# Tuning a minibinder against a HEAT repeat protein from Xanthomonadales

The target, a HEAT repeat domain-containing protein or possibly one domain of it: MSLPTVDELVALYSQVKGGDVGQAEHRLFQQHGLEPLIPLLASAYLLIRRGSGRARILFWLPRYARVRQDVVSLALSALSDRSYIVREYACSILAYSLRPDVIPQLTSLQVHPDPKTRAAAAAAIDAISSKNHHYFVDRKHSGSTFWSVNRGDVPGRSF

The starting 86-residue minibinder: MTEKEELEALTFIADLVENGEIDHRLAFFLQDMFISGDAKNFSKKILRKLLKTRKKLAKKKGVKESILNKIFPEEKLEKYLAEKEK

Backbone model:
């Protein structure tokens, strides 16, 4: 079966709240796997007008942040997205990457007018600097949101 | 859990965010749980939020019990919460 077109993905992720996005998305991911779709998803991201659709694309990408430069590049470009939710997903992907070389762009985001965006950038910098992506969600380093195994520290994992 | 089961669970979480049933911050916790491990070390606040969210979702039409048990394992979450309240 052939891969979807970028326009088909744009249509899928442009559906309004309450559409059947999840079932159609699940079918595509089962048919093709997620990783072959990533370049098309990145292209579709640029064309989707609804912030929730763009955020949904980014939701899938953290597990590839350590193995795919195009995922990191998309997250970097999404730091300037007009949706704070998209900007927070972008920070999550960059935290998962554990790449120190994205810290300058995250540092620039720490002067963003939105306090939620500033906090997400700071949390991603902290996770990267600490070499522990869990610190994006466990911002006090409490360990109370951790588990005994951190699979995110191993080399990349596909679905 | 199999890759197909993880895909189904994560699609359900993405739908919950889209439909406003959970916020994206809770989705970060749930996704991190599926990538990294289980919830035994979650704070009391997070465990209560997960149990409250599960109760709300269990009342909705068309929500499969099997997916709720994978994402919100009620008995396990209640056990962890009880251990932290003692």
């Amino acid at each position: 079966m052939s891969l979807p077109t970028v326009d088909e993905l744009v249509a899928l992720y442009s559906q309004v709240k309450g559409g059947d996005v999840g079932q159609a998305e699940h079918r595509l991911f089962q048919q093709h796997g997620l990783e072959p779709l990533i370049p098309l998803l990145a292209s579709a991201y640029l064309l989707i007008r609804r912030g929730s659709g763009r955020a949904r694309i980014l939701f899938w990408l953290p597990r590839y942040a350590r193995v795919r430069q195009d995922v990191v590049s998309l997250a970097l470009s999404a730091l300037s997205d007009r949706s704070y939710i998209v900007r927070e997903y972008a920070c999550s992907i960059l935290a998962y990457s554990l790449r120190p070389d994205v810290i300058p762009q995250l540092t620039s985001l720490q002067v963003h007018p939105d306090p939620k965006t500033r906090a997400a950038a700071a949390a991603a910098i902290d996770a990267i600097s600490s070499k522990n992506h869990h610190y994006f969600v466990d911002r006090k380093h409490s360990g109370s949101t951790f588990w005994s195994v951190n699979r995110g520290d191993v080399p990349g994992r596909s679905f | 859990m199999t890759e197909k089961e993880e895909l189904e669970a994560l699609t359900f979480i993405a739908d919950l965010v889209e439909n406003g049933e959970i916020d994206h911050r809770l989705a970060f916790f749930l996704q991190d749980m599926f990538i990294s491990g289980d919830a035994k070390n979650f704070s009391k606040k997070i465990l209560r939020k997960l149990l409250k969210t599960r109760k709300k979702l269990a009342k909705k039409k068309g929500v499969k019990e099997s997916i709720l048990n994978k994402i919100f394992p009620e008995e396990k979450l209640e056990k962890y919460l009880a251990e932290k309240e003692k």

The site was largely helical. The binder's first helix lay along the target's H26, F29, F59 and W60, with R56 and R63 nearby. Its second helix met the target's E88, Y89, Y96 and F136, and the following binder loop ran beside target residues 144 to 146.

All structures and effects described here came from computation, not experiment. Each trial was compared with the parent, the best design up to that point.

## 1. Positions 11 and 48

T to I at position 11, together with R to K at position 48, left predicted binding essentially unchanged. In the first helix, threonine had touched the target's G22 and W60, and the larger isoleucine also reached E25 and H26. Position 48, in the third helix, had no stable contact either way. Meanwhile, the binder's N41 and S43 lost their backbone hydrogen bonds to the target. Neither mutation was kept.

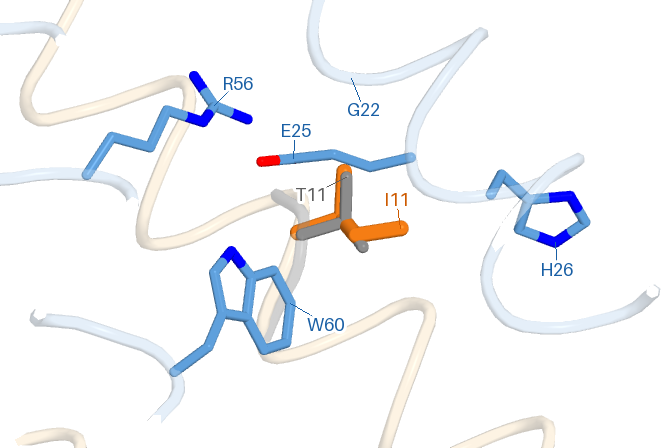
T to I at position 11, with the old side chain gray, the new one orange, and target G22, E25, H26, R56 and W60 blue. Only one of the repeated predictions is pictured each time, with dashes for its possible hydrogen bonds; the description keeps to bonds found in a majority of the models.

## 2. Position 7

With L to E at position 7, the modelled interface deteriorated sharply. This first-helix leucine had nestled among the target's H26, F29, Q30, W60 and F159, whereas glutamate retained only F29 and W60. The binder loop also lost backbone hydrogen bonds. A carboxylate is costly to strip of water, which probably made it a poor fit for such aromatic surroundings.

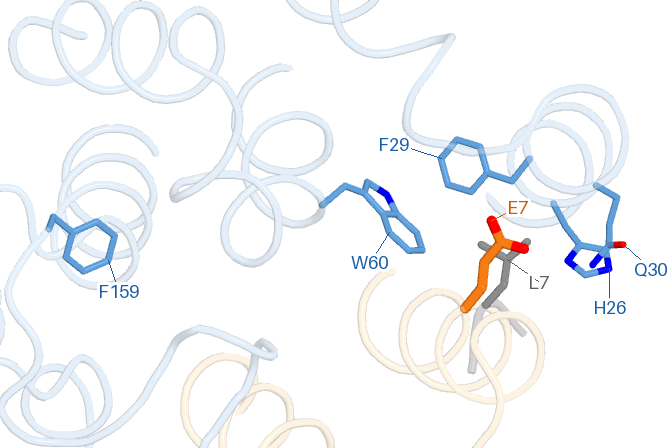
L to E at position 7, among target H26, F29, Q30, W60 and F159.

## 3. Position 7

L to A at position 7 gave a much poorer predicted binder. Alanine reached only the target's F29, and new contacts from the binder's K4, E8 and T11 did not compensate. Since alanine is neutral, charge could not be the whole story at this position, which apparently needed enough nonpolar bulk to fill the space. Leucine stayed.

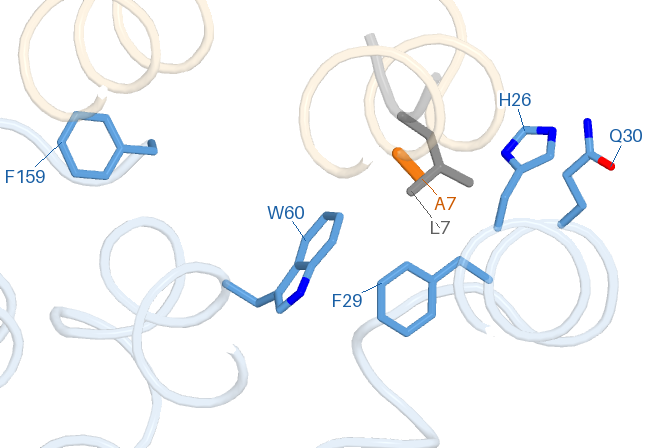
L to A at position 7, with target H26, F29, Q30, W60 and F159.

## 4. Position 25

The design carrying R to Y at position 25 underperformed in silico. Arginine, on the second helix, had formed a salt bridge with the target's E88, while tyrosine hydrogen-bonded to the backbone of target V137. The binder's H24 also lost its hydrogen bond to E88, and its F28 lost touch with that residue. The new bond seems to have been a poor exchange for engaging the glutamate.

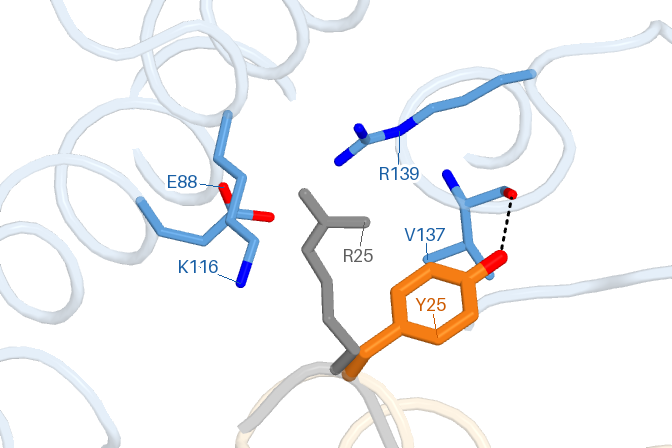
R to Y at position 25, near target E88, K116, V137 and R139.

## 5. Positions 8 and 18

Combining E to H at position 8 with E to D at position 18 had no appreciable predicted effect. Both lie in the first helix. Histidine settled against the target's H26, which glutamate had only grazed, and the shorter acid at 18 switched its salt bridge from target R50 to R56. Other contacts along the helix came and went, suggesting rearrangement without net gain. The parent was retained.

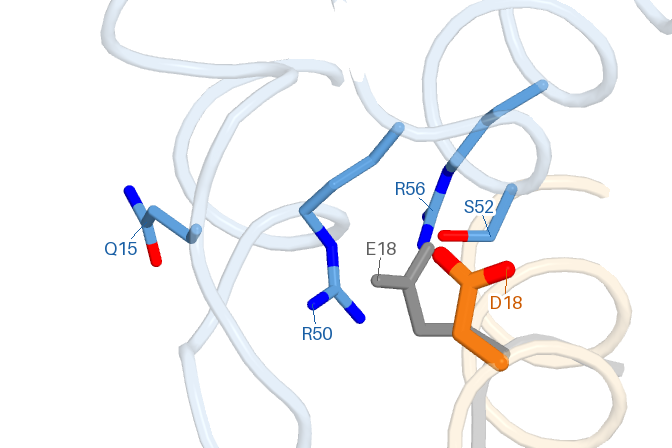
E to D at position 18, beside target Q15, R50, S52 and R56.

## 6. Position 10

The predicted effect of L to V at position 10 was strongly negative. Leucine, one turn along from position 7, had contacted the target's F59, W60 and F159. Valine no longer reached F159, and binder contacts with target S144 and T145 also slipped. Valine is shorter and less comfortable in a helix, and either property could have mattered.

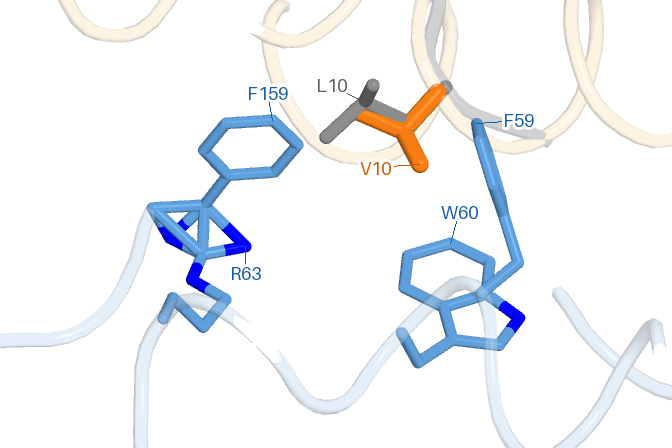
L to V at position 10, facing target F59, W60, R63 and F159.

## 7. Position 28

F to V at position 28 produced a poorer predicted binder. From the second helix, the phenyl ring had spanned the target's E88, Y89, S92 and F136, while valine touched only Y89 and F136. Being hydrophobic was apparently not enough for a patch this broad, and the mutation was dropped.

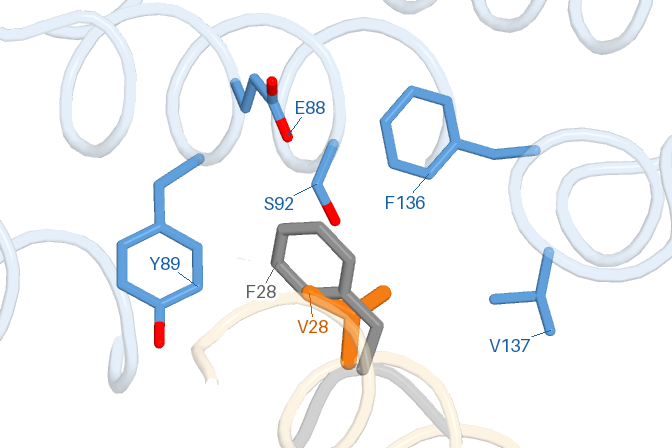
F to V at position 28, against target E88, Y89, S92, F136 and V137.

## 8. Positions 39 and 71

When A to P at position 39 was paired with I to V at position 71, the modelled interface improved greatly. Neither position, one in the loop after the second helix and the other in the fourth helix, had a lasting target contact before or after. The binder's S43 even lost its backbone hydrogen bond to target S144, so the contacts did not explain the gain.

Proline restricts the backbone and may have steadied the loop, while valine may have adjusted the binder's internal packing. Neither was tested alone. Both mutations passed into the new parent.

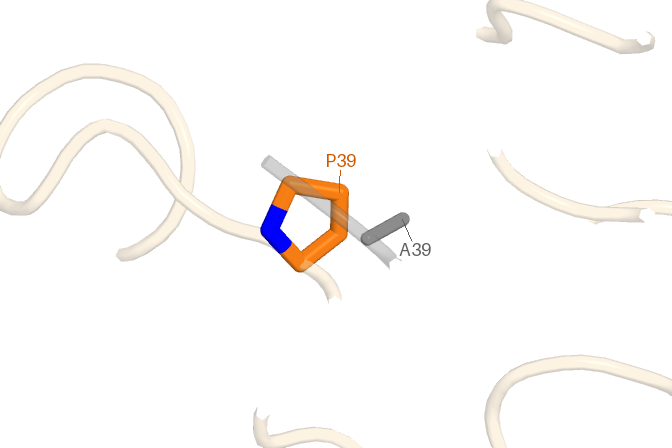
A to P at position 39, with no target residue near enough to be drawn.

## 9. Positions 25 and 31

R to E at position 25 plus Q to K at position 31 underperformed badly in silico. Arginine had paired with the target's E88 and lain against K116. Glutamate made no persistent contact, and the binder's H24 let go of E88 too. Further along the second helix, lysine preserved glutamine's hydrogen bond to the backbone of target F59 but lost contact with P62.

Placing an acid near E88 was plausibly harmful, consistent with the cost of removing this arginine in trial 4, though the lysine may have contributed.

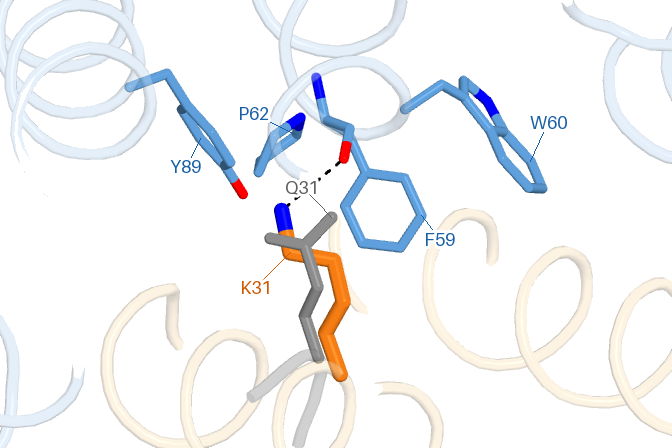
Q to K at position 31, near target F59, W60, P62 and Y89.

## 10. Position 11

On its own, T to I at position 11 outperformed the parent in silico. Threonine in this background touched only the target's G22, whereas isoleucine covered G22, E25, H26 and W60. The binder's E3 also gained a hydrogen bond to target S158. Replacing a hydroxyl with more hydrocarbon probably extended the nonpolar face formed by the binder's L7 and L10.

Trial 1 had shown no gain, but it had a different parent and a second mutation, and either could account for the difference. This design became the parent.

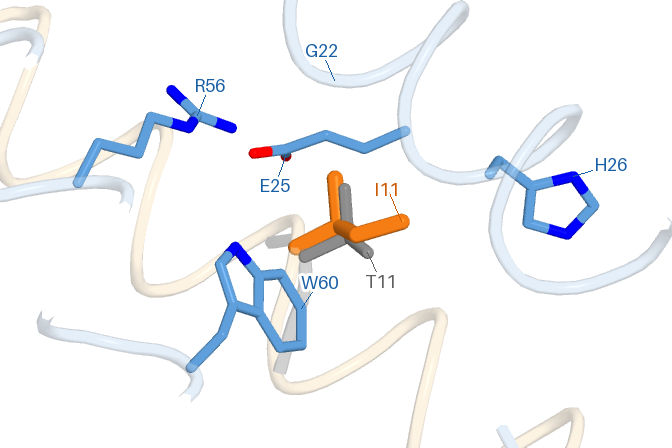
T to I at position 11, alongside target G22, E25, H26, R56 and W60.

## 11. Position 31

For Q to R at position 31, the predicted effect was negative. Arginine reproduced glutamine's hydrogen bond to the backbone of target F59 and its packing against F59 and P62, so the contacts offered no explanation. Extra length or positive charge may have been unwelcome, which would also fit the lysine in trial 9. Glutamine remained.

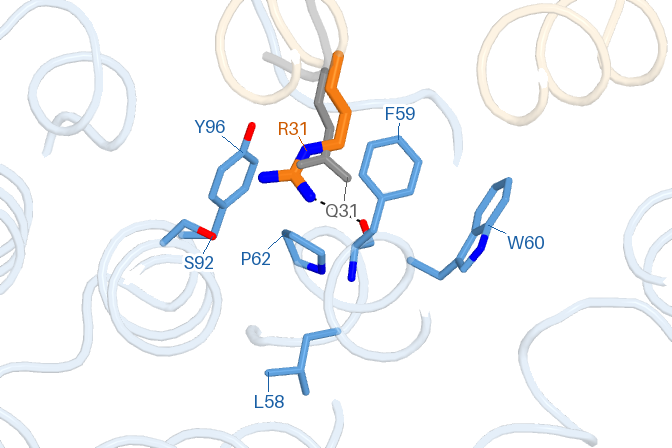
Q to R at position 31, surrounded by target L58, F59, W60, P62, S92 and Y96.

## 12. Position 41

N to K at position 41 made the modelled interface deteriorate severely. This loop asparagine had rested against the target's F146 and W147, but lysine touched S144 instead. Elsewhere, the binder's S36 lost its hydrogen bond to target H133, and its E6 and Q31 lost packing contacts. The long, charged side chain may have unseated the loop and shifted the helices with it.

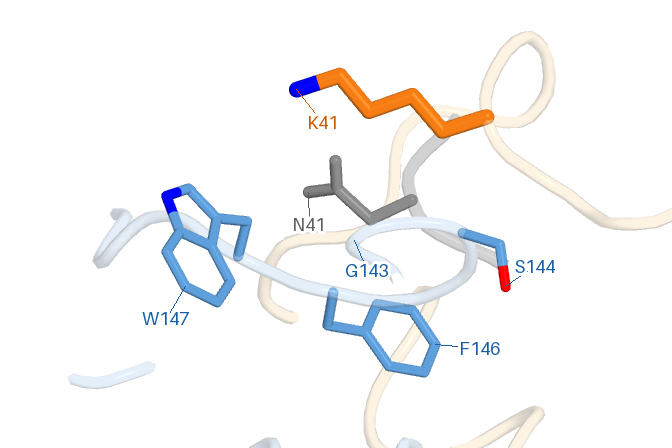
N to K at position 41, by target G143, S144, F146 and W147.

## 13. Positions 15 and 36

A poorer predicted binder resulted from D to N at position 15 with S to T at position 36. In the first helix, the salt bridge to target R56 became a hydrogen bond. At the start of the loop, serine had hydrogen-bonded to target H133, while threonine merely brushed H134 and W147. Both polar interactions were altered, so this trial alone could not apportion the loss, and the pair was discarded.

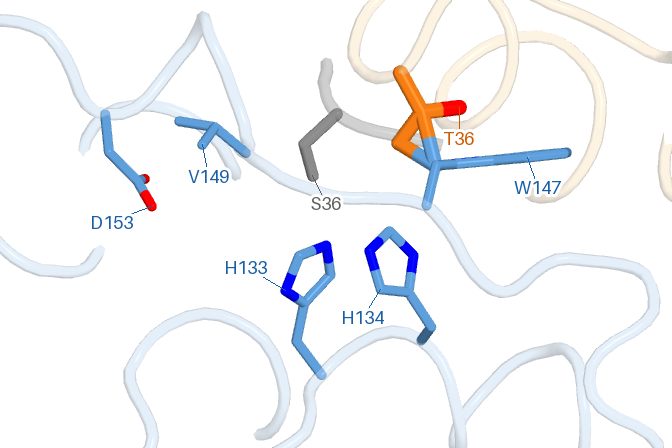
S to T at position 36, near target H133, H134, W147, V149 and D153.

## 14. Position 4

K to E at position 4 was neutral in silico. Lysine, near the start of the first helix, had scarcely met the target's H26 and Q30, and glutamate hydrogen-bonded to both. The binder's E18 also gained a salt bridge to target R56. Exposed polar bonds compete with water, which may be why these brought no advantage. The parent stood.

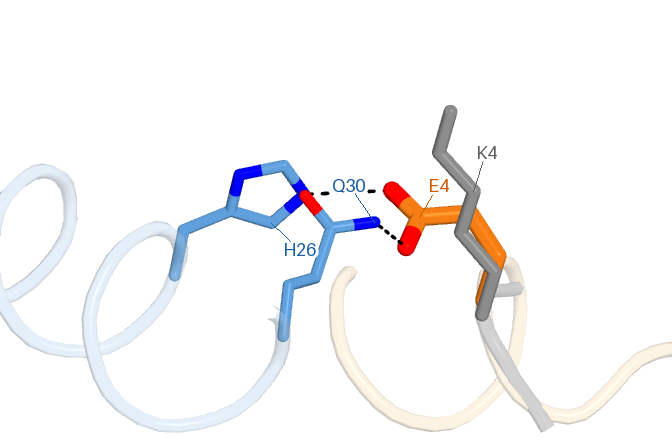
K to E at position 4, next to target H26 and Q30.

## 15. Position 28

After F to I at position 28, the modelled interface deteriorated. Isoleucine held the target's Y89, S92 and F136 but, like valine, missed E88. New hydrogen bonds from the binder's D32 and N41 came with losses at its E3, E6 and H24. Both branched replacements had now fallen short, suggesting that the ring's reach and flat shape mattered.

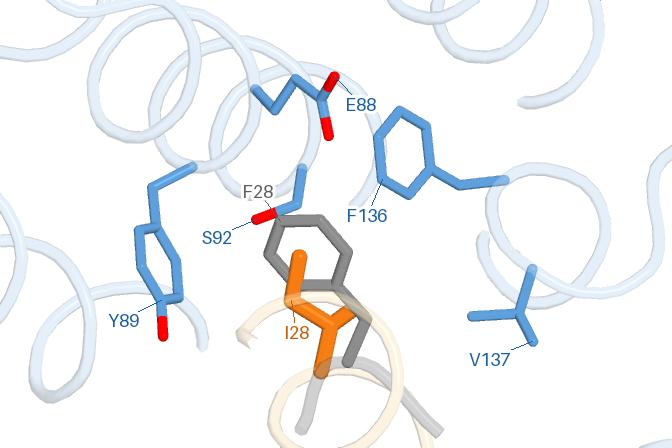
F to I at position 28, with target E88, Y89, S92, F136 and V137.

## 16. Position 15

D to N at position 15, made alone, gave a predicted binder on a par with the parent. A hydrogen bond again replaced the salt bridge to target R56, so the charge appeared dispensable. This pointed to the threonine at 36 as the likely liability in trial 13, perhaps because its extra methyl disturbed the bond to target H133. The mutation was not adopted.

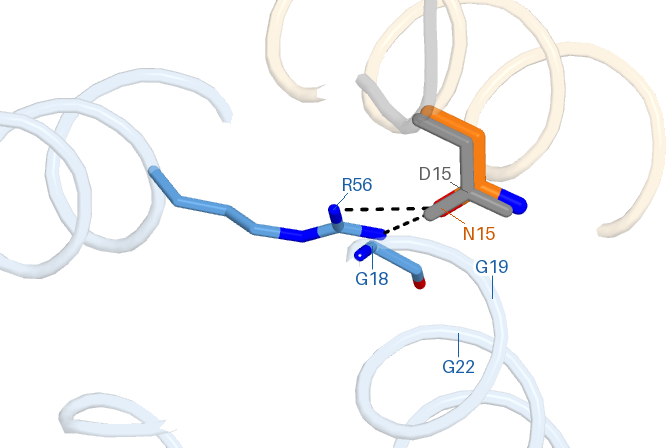
D to N at position 15, near target G18, G19, G22 and R56.

## The best design

The best design came from trial 10 and carried T to I at position 11, A to P at position 39 and I to V at position 71. It far outperformed the start in silico, and its interface was predicted with confidence.

Its sequence: MTEKEELEALIFIADLVENGEIDHRLAFFLQDMFISGDPKNFSKKILRKLLKTRKKLAKKKGVKESILNKVFPEEKLEKYLAEKEK

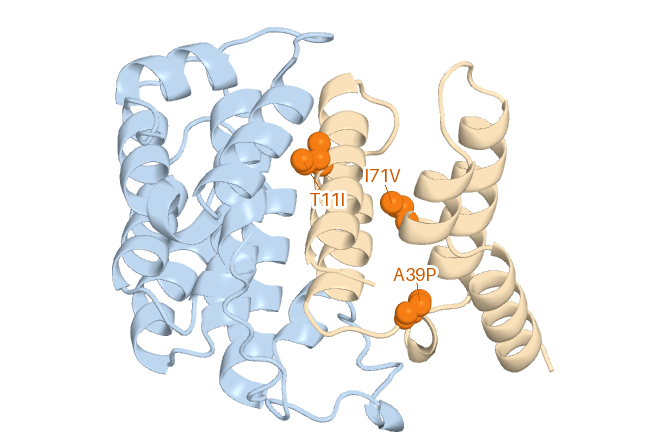
The whole final complex, with the target pale blue, the binder pale orange and the side chains that differ from the start as orange spheres.

## What this target wants from a binder

The predictions favored a nonpolar face on the binder's first helix, with leucines at 7 and 10 and isoleucine at 11 covering the target's W60 and its aromatic neighbors. Shrinking either leucine, or putting an acid at 7, was very costly.

On the second helix they favored phenylalanine at 28 over branched aliphatic residues, arginine at 25 working with the binder's H24 to engage target E88, and glutamine over a long basic residue at 31. In the loop, they preferred serine to threonine at 36 and asparagine to lysine at 41. Proline at 39 and valine at 71 are best kept together, since the pair gave the largest predicted gain without touching the target.

Binder positions 4 and 15, and 8 and 18 as a pair, tolerated the mutations tried. The models gave little reason to chase extra polar bonds there, and good reason to avoid thinning the aromatic packing or giving up the salt bridge to target E88.